The target was the dinitrogenase iron-molybdenum cofactor biosynthesis domain-containing protein from Eggerthellaceae.

Target sequence: MRIAVASEGLDVSSHFGCCTNFNFYQVENGELVDSRNLPSQGHLCGSQANFLRQIEVKVLLCGTISEKDAESMKAAGITVVQGAEGRAITAADNYLKQASAEELAALG

Starting minibinder sequence: SEELKKIPKELIKLLKDAEEVGIKKGFDSPESNKIKSRIFYLLAEYLKQKGDEELKNLSKELIDIFFSRDFYKRIDEYIEVIKKIRKRLKELL

All structures, and every verdict on whether a mutation strengthened, weakened or maintained binding, were computed rather than measured.

The first variant carried Asn33Leu, in the binder's second helix, and its predicted binding was about level with that of the starting design. Asparagine had rested against the target's Leu38, whereas leucine met neighbouring Pro39, and binder Glu45 lost a hydrogen bond to target Asn50. The more hydrophobic side chain seemed only to exchange one contact for another. The starting design remained the reference, the best design so far and the base for further mutations.

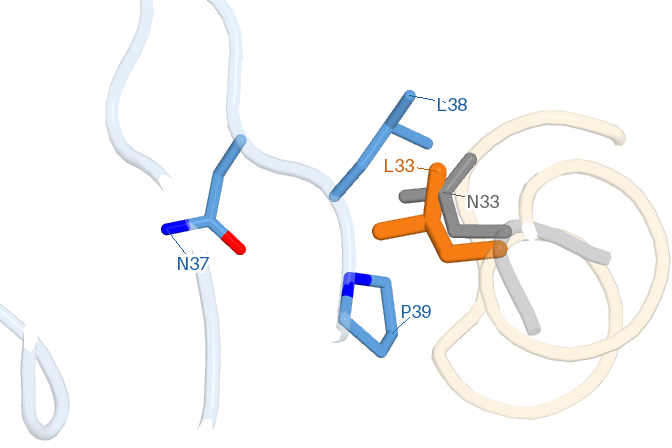
Asn33Leu beside target Asn37, Leu38 and Pro39, with the old side chain in gray, the new one in orange and target residues in blue. These views use one predicted model apiece and draw its polar contacts as dashes; the text follows the consensus of the predictions, so the two can differ.

Arg69Lys, in the loop after the binder's third helix, was predicted to be harmless but brought no gain. Arginine had touched the target's Val33 and Asp34 and hydrogen-bonded to the Val33 backbone. Lysine kept the positive charge but only the Asp34 contact, suggesting that the bond contributed little. The mutation was not kept.

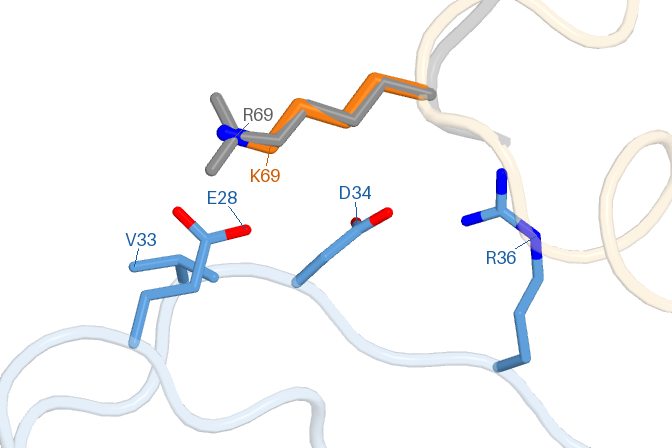
Arg69Lys with target Glu28, Val33, Asp34 and Arg36.

With Phe66Thr, in the third helix, predicted affinity was lower. The phenyl ring had lain against the target's Arg36 and Leu38, while threonine retained only the backbone hydrogen bond to Arg36. Binder Ser68 also lost its bond to that arginine. A new salt bridge from binder Asp28 to the same residue apparently could not make up for the missing ring.

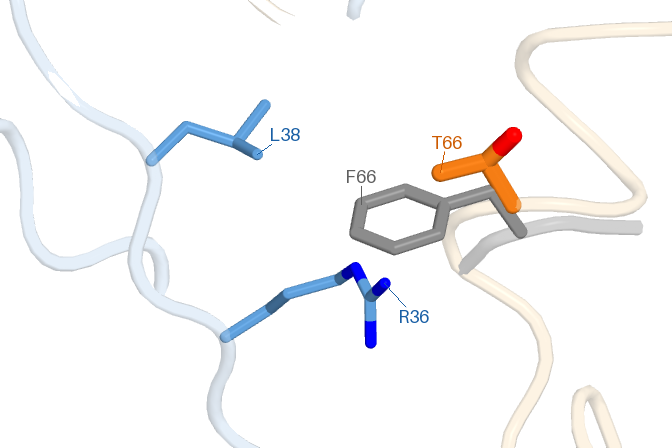
Phe66Thr with target Arg36 and Leu38.

Asn33Glu was predicted to diminish binding. Like leucine at this position, glutamate moved the contact from the target's Leu38 to Pro39. Since leucine had been tolerated, that shift alone did not explain the loss. The cost may have come from placing a charge beside nonpolar side chains.

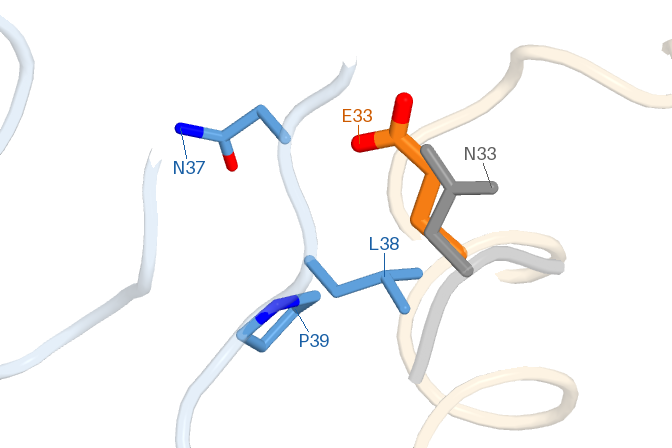
Asn33Glu near target Asn37, Leu38 and Pro39.

Phe66Ile gave a predicted loss. Isoleucine preserved the backbone hydrogen bond to target Arg36 but gave up the ring's packing against Arg36 and Leu38, and the surrounding contacts rearranged much as they had with threonine. A polar and a nonpolar replacement had both fallen short, so the position probably needed the reach or flat face of phenylalanine, beyond simple hydrophobicity.

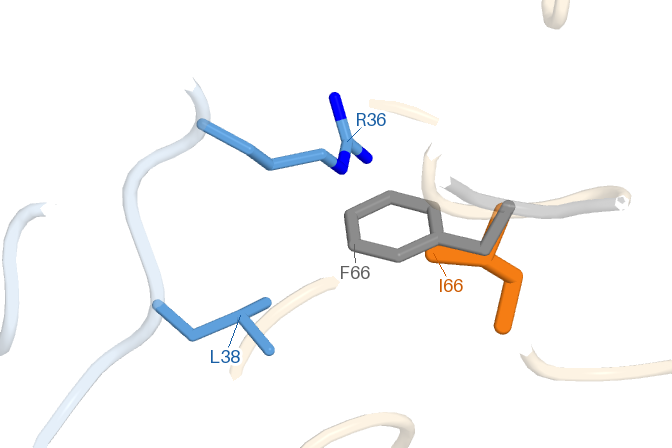
Phe66Ile beside the target's Arg36 and Leu38.

The next variant combined Phe66Tyr and Phe67Gln at the end of the third helix, and predicted binding was far weaker. In the reference, binder Phe66 covered target Arg36 and Leu38, while Phe67 nestled among target Arg2, Phe24, Arg36 and Ile55. The variant could not be placed reliably on the target, leaving its contacts unknown. Added polarity plausibly disrupted this aromatic patch, but neither mutation could be blamed individually.

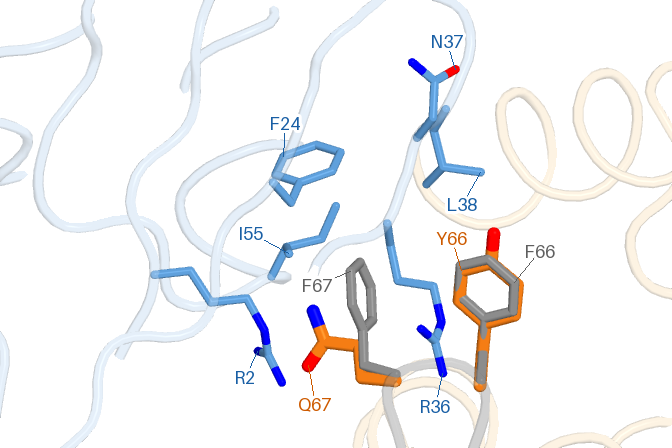
Phe66Tyr and Phe67Gln laid onto the reference pose, with target Arg2, Phe24, Arg36, Asn37, Leu38 and Ile55.

Lys34Glu, in the second helix, was predicted to boost binding. Lysine had only grazed the target's Pro39, whereas glutamate settled against it and hydrogen-bonded to target Gln41. A carboxylate is a good acceptor for a glutamine amide, which may explain the gain. Elsewhere, binder Tyr41 reached target Gln48 and the backbone of binder Ala44 bonded to target Gln54, although binder Glu45 lost its bond to target Asn50. This variant became the reference.

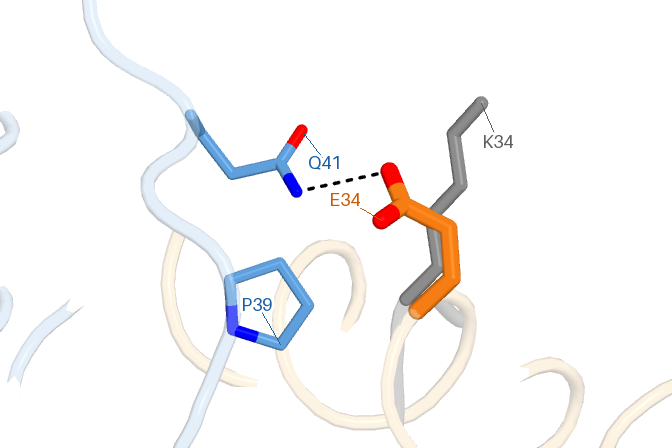
Lys34Glu with target Pro39 and Gln41.

Phe40Val in the second helix, together with Phe71Glu in the fourth, was predicted to be harmful. Binder Phe40 had spanned the target's Leu38 and Phe51; the smaller valine touched Phe51 and Ile55 but left Leu38. Binder position 71 went from brushing target Arg36 to having no lasting contact. Reduced hydrophobic coverage was a plausible cause, though the two effects could not be separated.

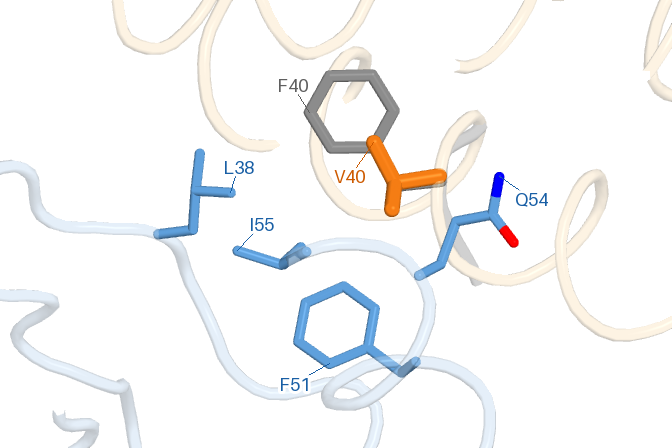
Phe40Val among target Leu38, Phe51, Gln54 and Ile55.

Predicted affinity fell with Tyr41Ile, in the second helix. Isoleucine retained tyrosine's contacts with target Gln41, Ser47, Gln48 and Phe51 and even added Leu44. However, the salt bridge from binder Lys60 to target Glu56 disappeared, as did the bond from binder Ala44 to target Gln54. The branched side chain may have altered how the binder was seated, at a cost beyond the mutated site.

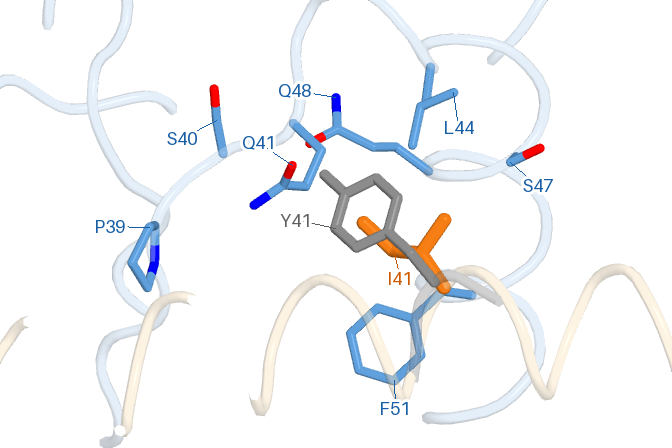
Tyr41Ile with target Pro39, Ser40, Gln41, Leu44, Ser47, Gln48 and Phe51.

Ala44Ser, a turn further along that helix, led to weaker predicted binding. Serine kept alanine's contacts with target Asn50 and Gln54 and added a hydrogen bond to the backbone of target Phe51, so the contacts did not explain the result. One possibility was that stripping water from the hydroxyl cost more than the new bond returned.

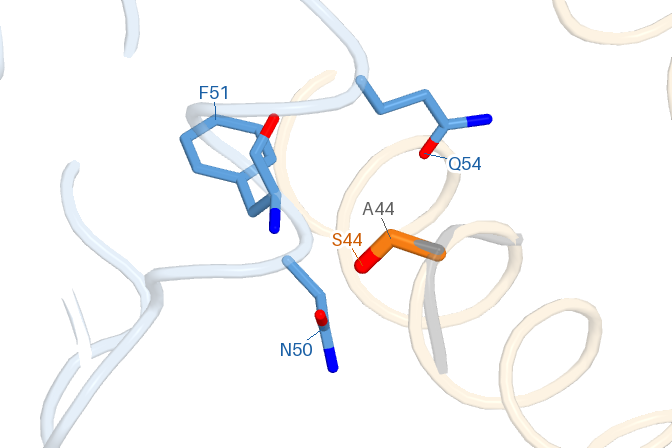
Ala44Ser beside target Asn50, Phe51 and Gln54.

Phe40Met produced a predicted loss. Methionine touched the target's Leu38 and Phe51 just as phenylalanine had. Binder Tyr41 gained a hydrogen bond to target Gln48, while binder Lys60 lost its salt bridge to target Glu56. A rigid aromatic ring probably suited this hydrophobic surface better than a flexible chain, a reading also consistent with the valine variant.

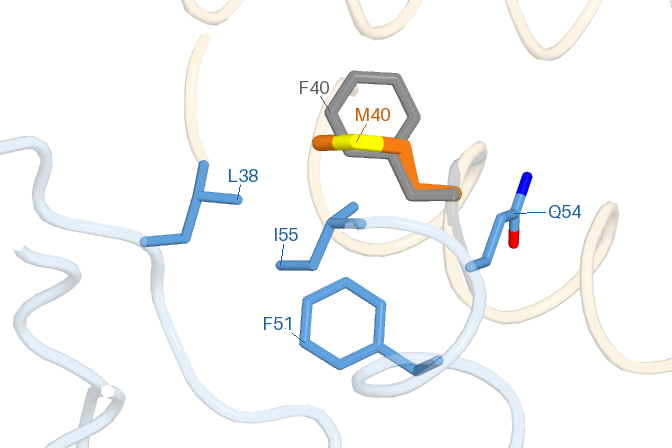
Phe40Met with target Leu38, Phe51, Gln54 and Ile55.

Glu45Gln, in the second helix, left predicted affinity essentially unchanged. Glutamate had made only glancing contact with target Ser47 and Asn50, and glutamine formed a hydrogen bond to Asn50. Meanwhile, binder Tyr41 lost contact with target Gln48 and binder Ala44 lost its bond to target Gln54. These changes may have cancelled out, and the reference kept its glutamate.

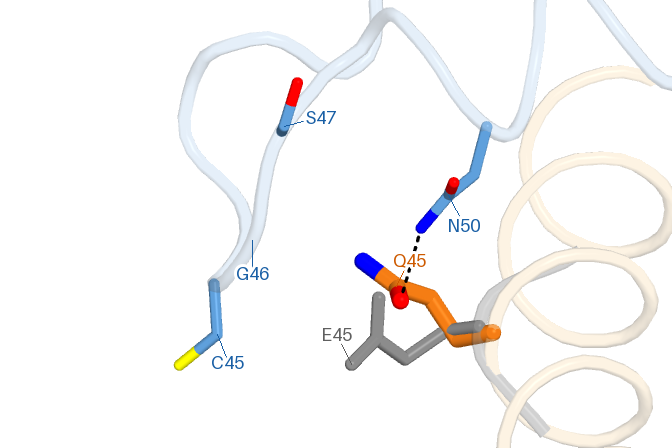
Glu45Gln near target Cys45, Gly46, Ser47 and Asn50.

Ile63Val, in the third helix, brought a predicted gain. Isoleucine had leaned on the target's Gln54 and Ile55, while valine, one carbon smaller, touched only Ile55. Binder Phe40 now also reached Ile55, and binder Tyr41 gained contact with target Ser40 and a hydrogen bond to target Gln48. Trimming the side chain may have let these aromatic residues fit better, outweighing the contacts lost between binder Glu34 and target Pro39 and between the binder's Ala44 backbone and target Gln54. The mutation joined Lys34Glu in the reference.

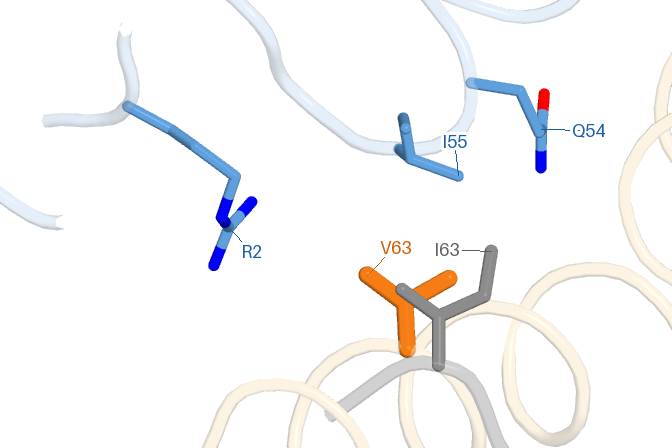
Ile63Val with target Arg2, Gln54 and Ile55.

Leu42Asp, in the second helix, was predicted to diminish binding sharply. Leucine had made a hydrophobic contact with the target's Leu44, and with aspartate no dependable bound arrangement emerged. Aspartate is both a poor partner for leucine and a weak helix former, so it could have disturbed the interface, the binder's own fold or both.

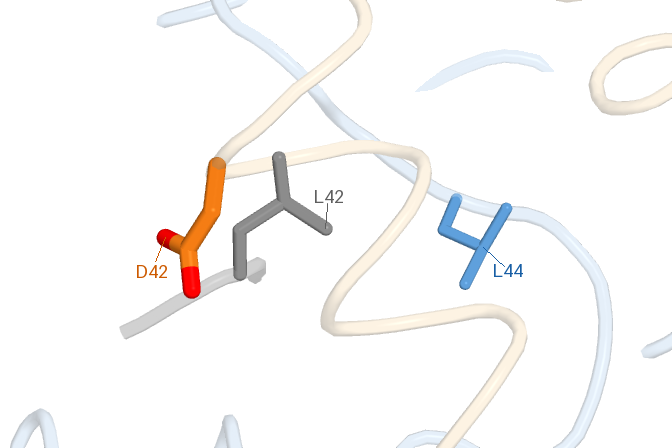
Leu42Asp beside target Leu44.

When Arg38Leu and Tyr41Leu were made together in the second helix, predicted binding was weaker. Binder position 38 held on to target Gln41 but lost Leu44. At binder position 41, leucine preserved much of the packing, but lost target Ser40 and Gln48 along with tyrosine's hydrogen bonds to Gln48 and the Gln41 backbone. This fitted a preference for tyrosine against that partly polar surface, although removing the arginine could also have contributed.

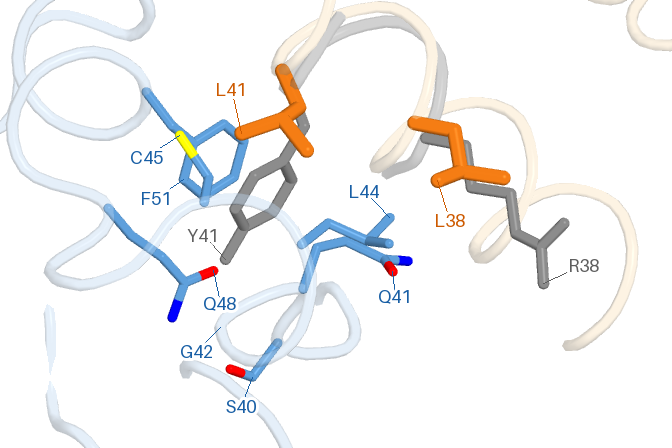
Arg38Leu and Tyr41Leu with target Ser40, Gln41, Gly42, Leu44, Cys45, Gln48 and Phe51.

Pairing Lys36Leu in the second helix with Leu89Ala in the fourth gave higher predicted affinity. Binder position 36 only skimmed target Leu38 before and after, and position 89 had no persistent target contact in either form. Nearby, binder Asn33 gained a hydrogen bond to the backbone of target Asn37 and contact with Leu38, and binder Glu34 returned to target Pro39, while some other contacts lapsed. The benefit was probably indirect, perhaps through helix packing, and could not be assigned to either mutation. Both were carried into the reference.

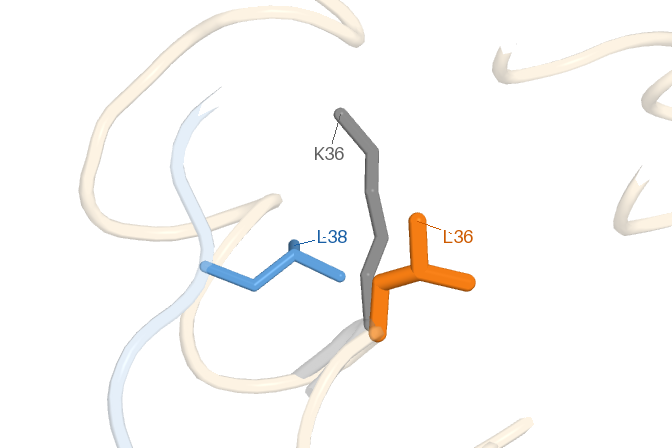
Lys36Leu next to target Leu38.

Tyr41Phe with Leu47Ala, both in the second helix, was predicted to be harmful. Without the hydroxyl, binder residue 41 lost its hydrogen bonds and its contacts with target Ser40, Cys45, Gln48 and Phe51, touching only Gln41. Binder position 47 stayed at the fringe of target Gln54. The hydroxyl may have held the ring in place, though the smaller alanine might also have loosened the binder.

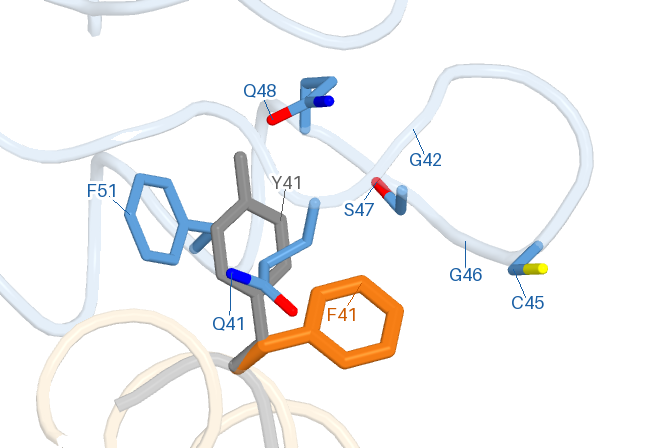
Tyr41Phe with target Gln41, Gly42, Cys45, Gly46, Ser47, Gln48 and Phe51.

Glu34Lys and Phe71Asp together gave a predicted loss. The restored lysine made only faint contact with target Pro39 and Gln41 and lacked glutamate's hydrogen bond to the latter. Binder Tyr41 also lost its bond to that glutamine's backbone, while binder position 71 remained marginal to target Arg36. The result agreed with the earlier benefit of Glu34, but the aspartate could have shared responsibility.

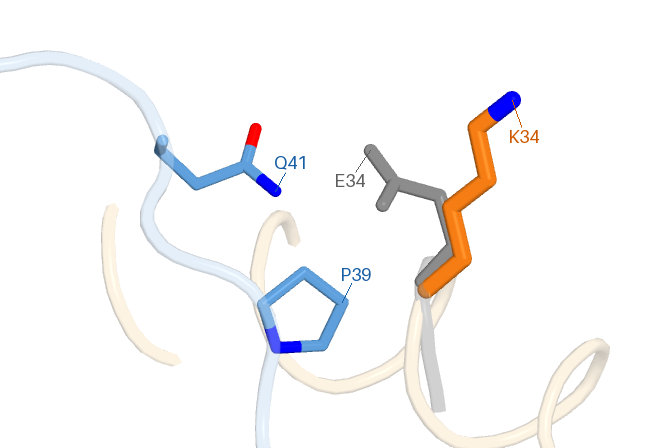
Glu34Lys beside target Pro39 and Gln41.

Ser37Ala in the second helix, combined with Asp64Leu in the third, lowered predicted affinity. Serine had hydrogen-bonded to the target's Gln41 and Pro39 backbone; alanine touched both residues and Leu38 but made neither bond. Leucine removed a negative charge from near target Glu56, seemingly a relief, yet binder Lys60 lost its salt bridge to that residue. Binder Glu34 also lost its bond to target Gln41. Either mutation could have contributed by thinning these polar interactions.

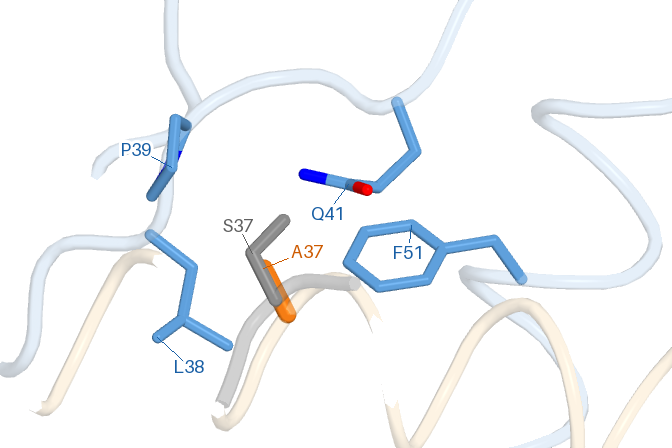
Ser37Ala with target Leu38, Pro39, Gln41 and Phe51.

The best design overall carried Lys34Glu, Lys36Leu, Ile63Val and Leu89Ala, and its predicted binding was far stronger than that of the starting minibinder.

Final sequence: SEELKKIPKELIKLLKDAEEVGIKKGFDSPESNEILSRIFYLLAEYLKQKGDEELKNLSKELVDIFFSRDFYKRIDEYIEVIKKIRKRAKELL

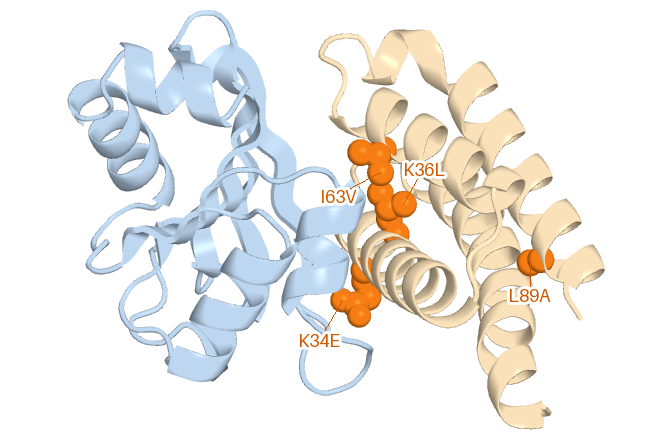
The whole final complex, with the target in pale blue, the binder in pale orange and side chains that differ from the start as orange spheres.

Taken together, the predictions favored a binder that presented aromatic side chains from its second and third helices. Binder Phe40 covered target Leu38, Phe51 and Ile55, binder Phe66 lay over target Arg36 and Leu38, and binder Phe67 sat among target Arg2, Phe24, Arg36 and Ile55. At binder position 41 they favored tyrosine, which combined ring packing with hydrogen bonds to the target's Gln48 and Gln41 backbone.

Around these rings, the favored design offered the target's Pro39 and Gln41 loop polar partners in Glu34 and Ser37, and paired binder Lys60 with target Glu56. Compact nonpolar residues, Ala44 and Val63, suited the binder positions facing the target helix that bears Gln54 and Ile55. Binder Leu36 and Ala89 were supported only as a pair.

The predictions argued against nonaromatic replacements at binder positions 40, 41 and 66, against making 66 and 67 more polar together, and against glutamate at 33, aspartate at 42 or serine at 44. An extra contact or hydrogen bond at the mutated site did not by itself ensure higher predicted affinity; the favored mutations left the aromatic residues and the Lys60 salt bridge in place while adjusting the fit around them.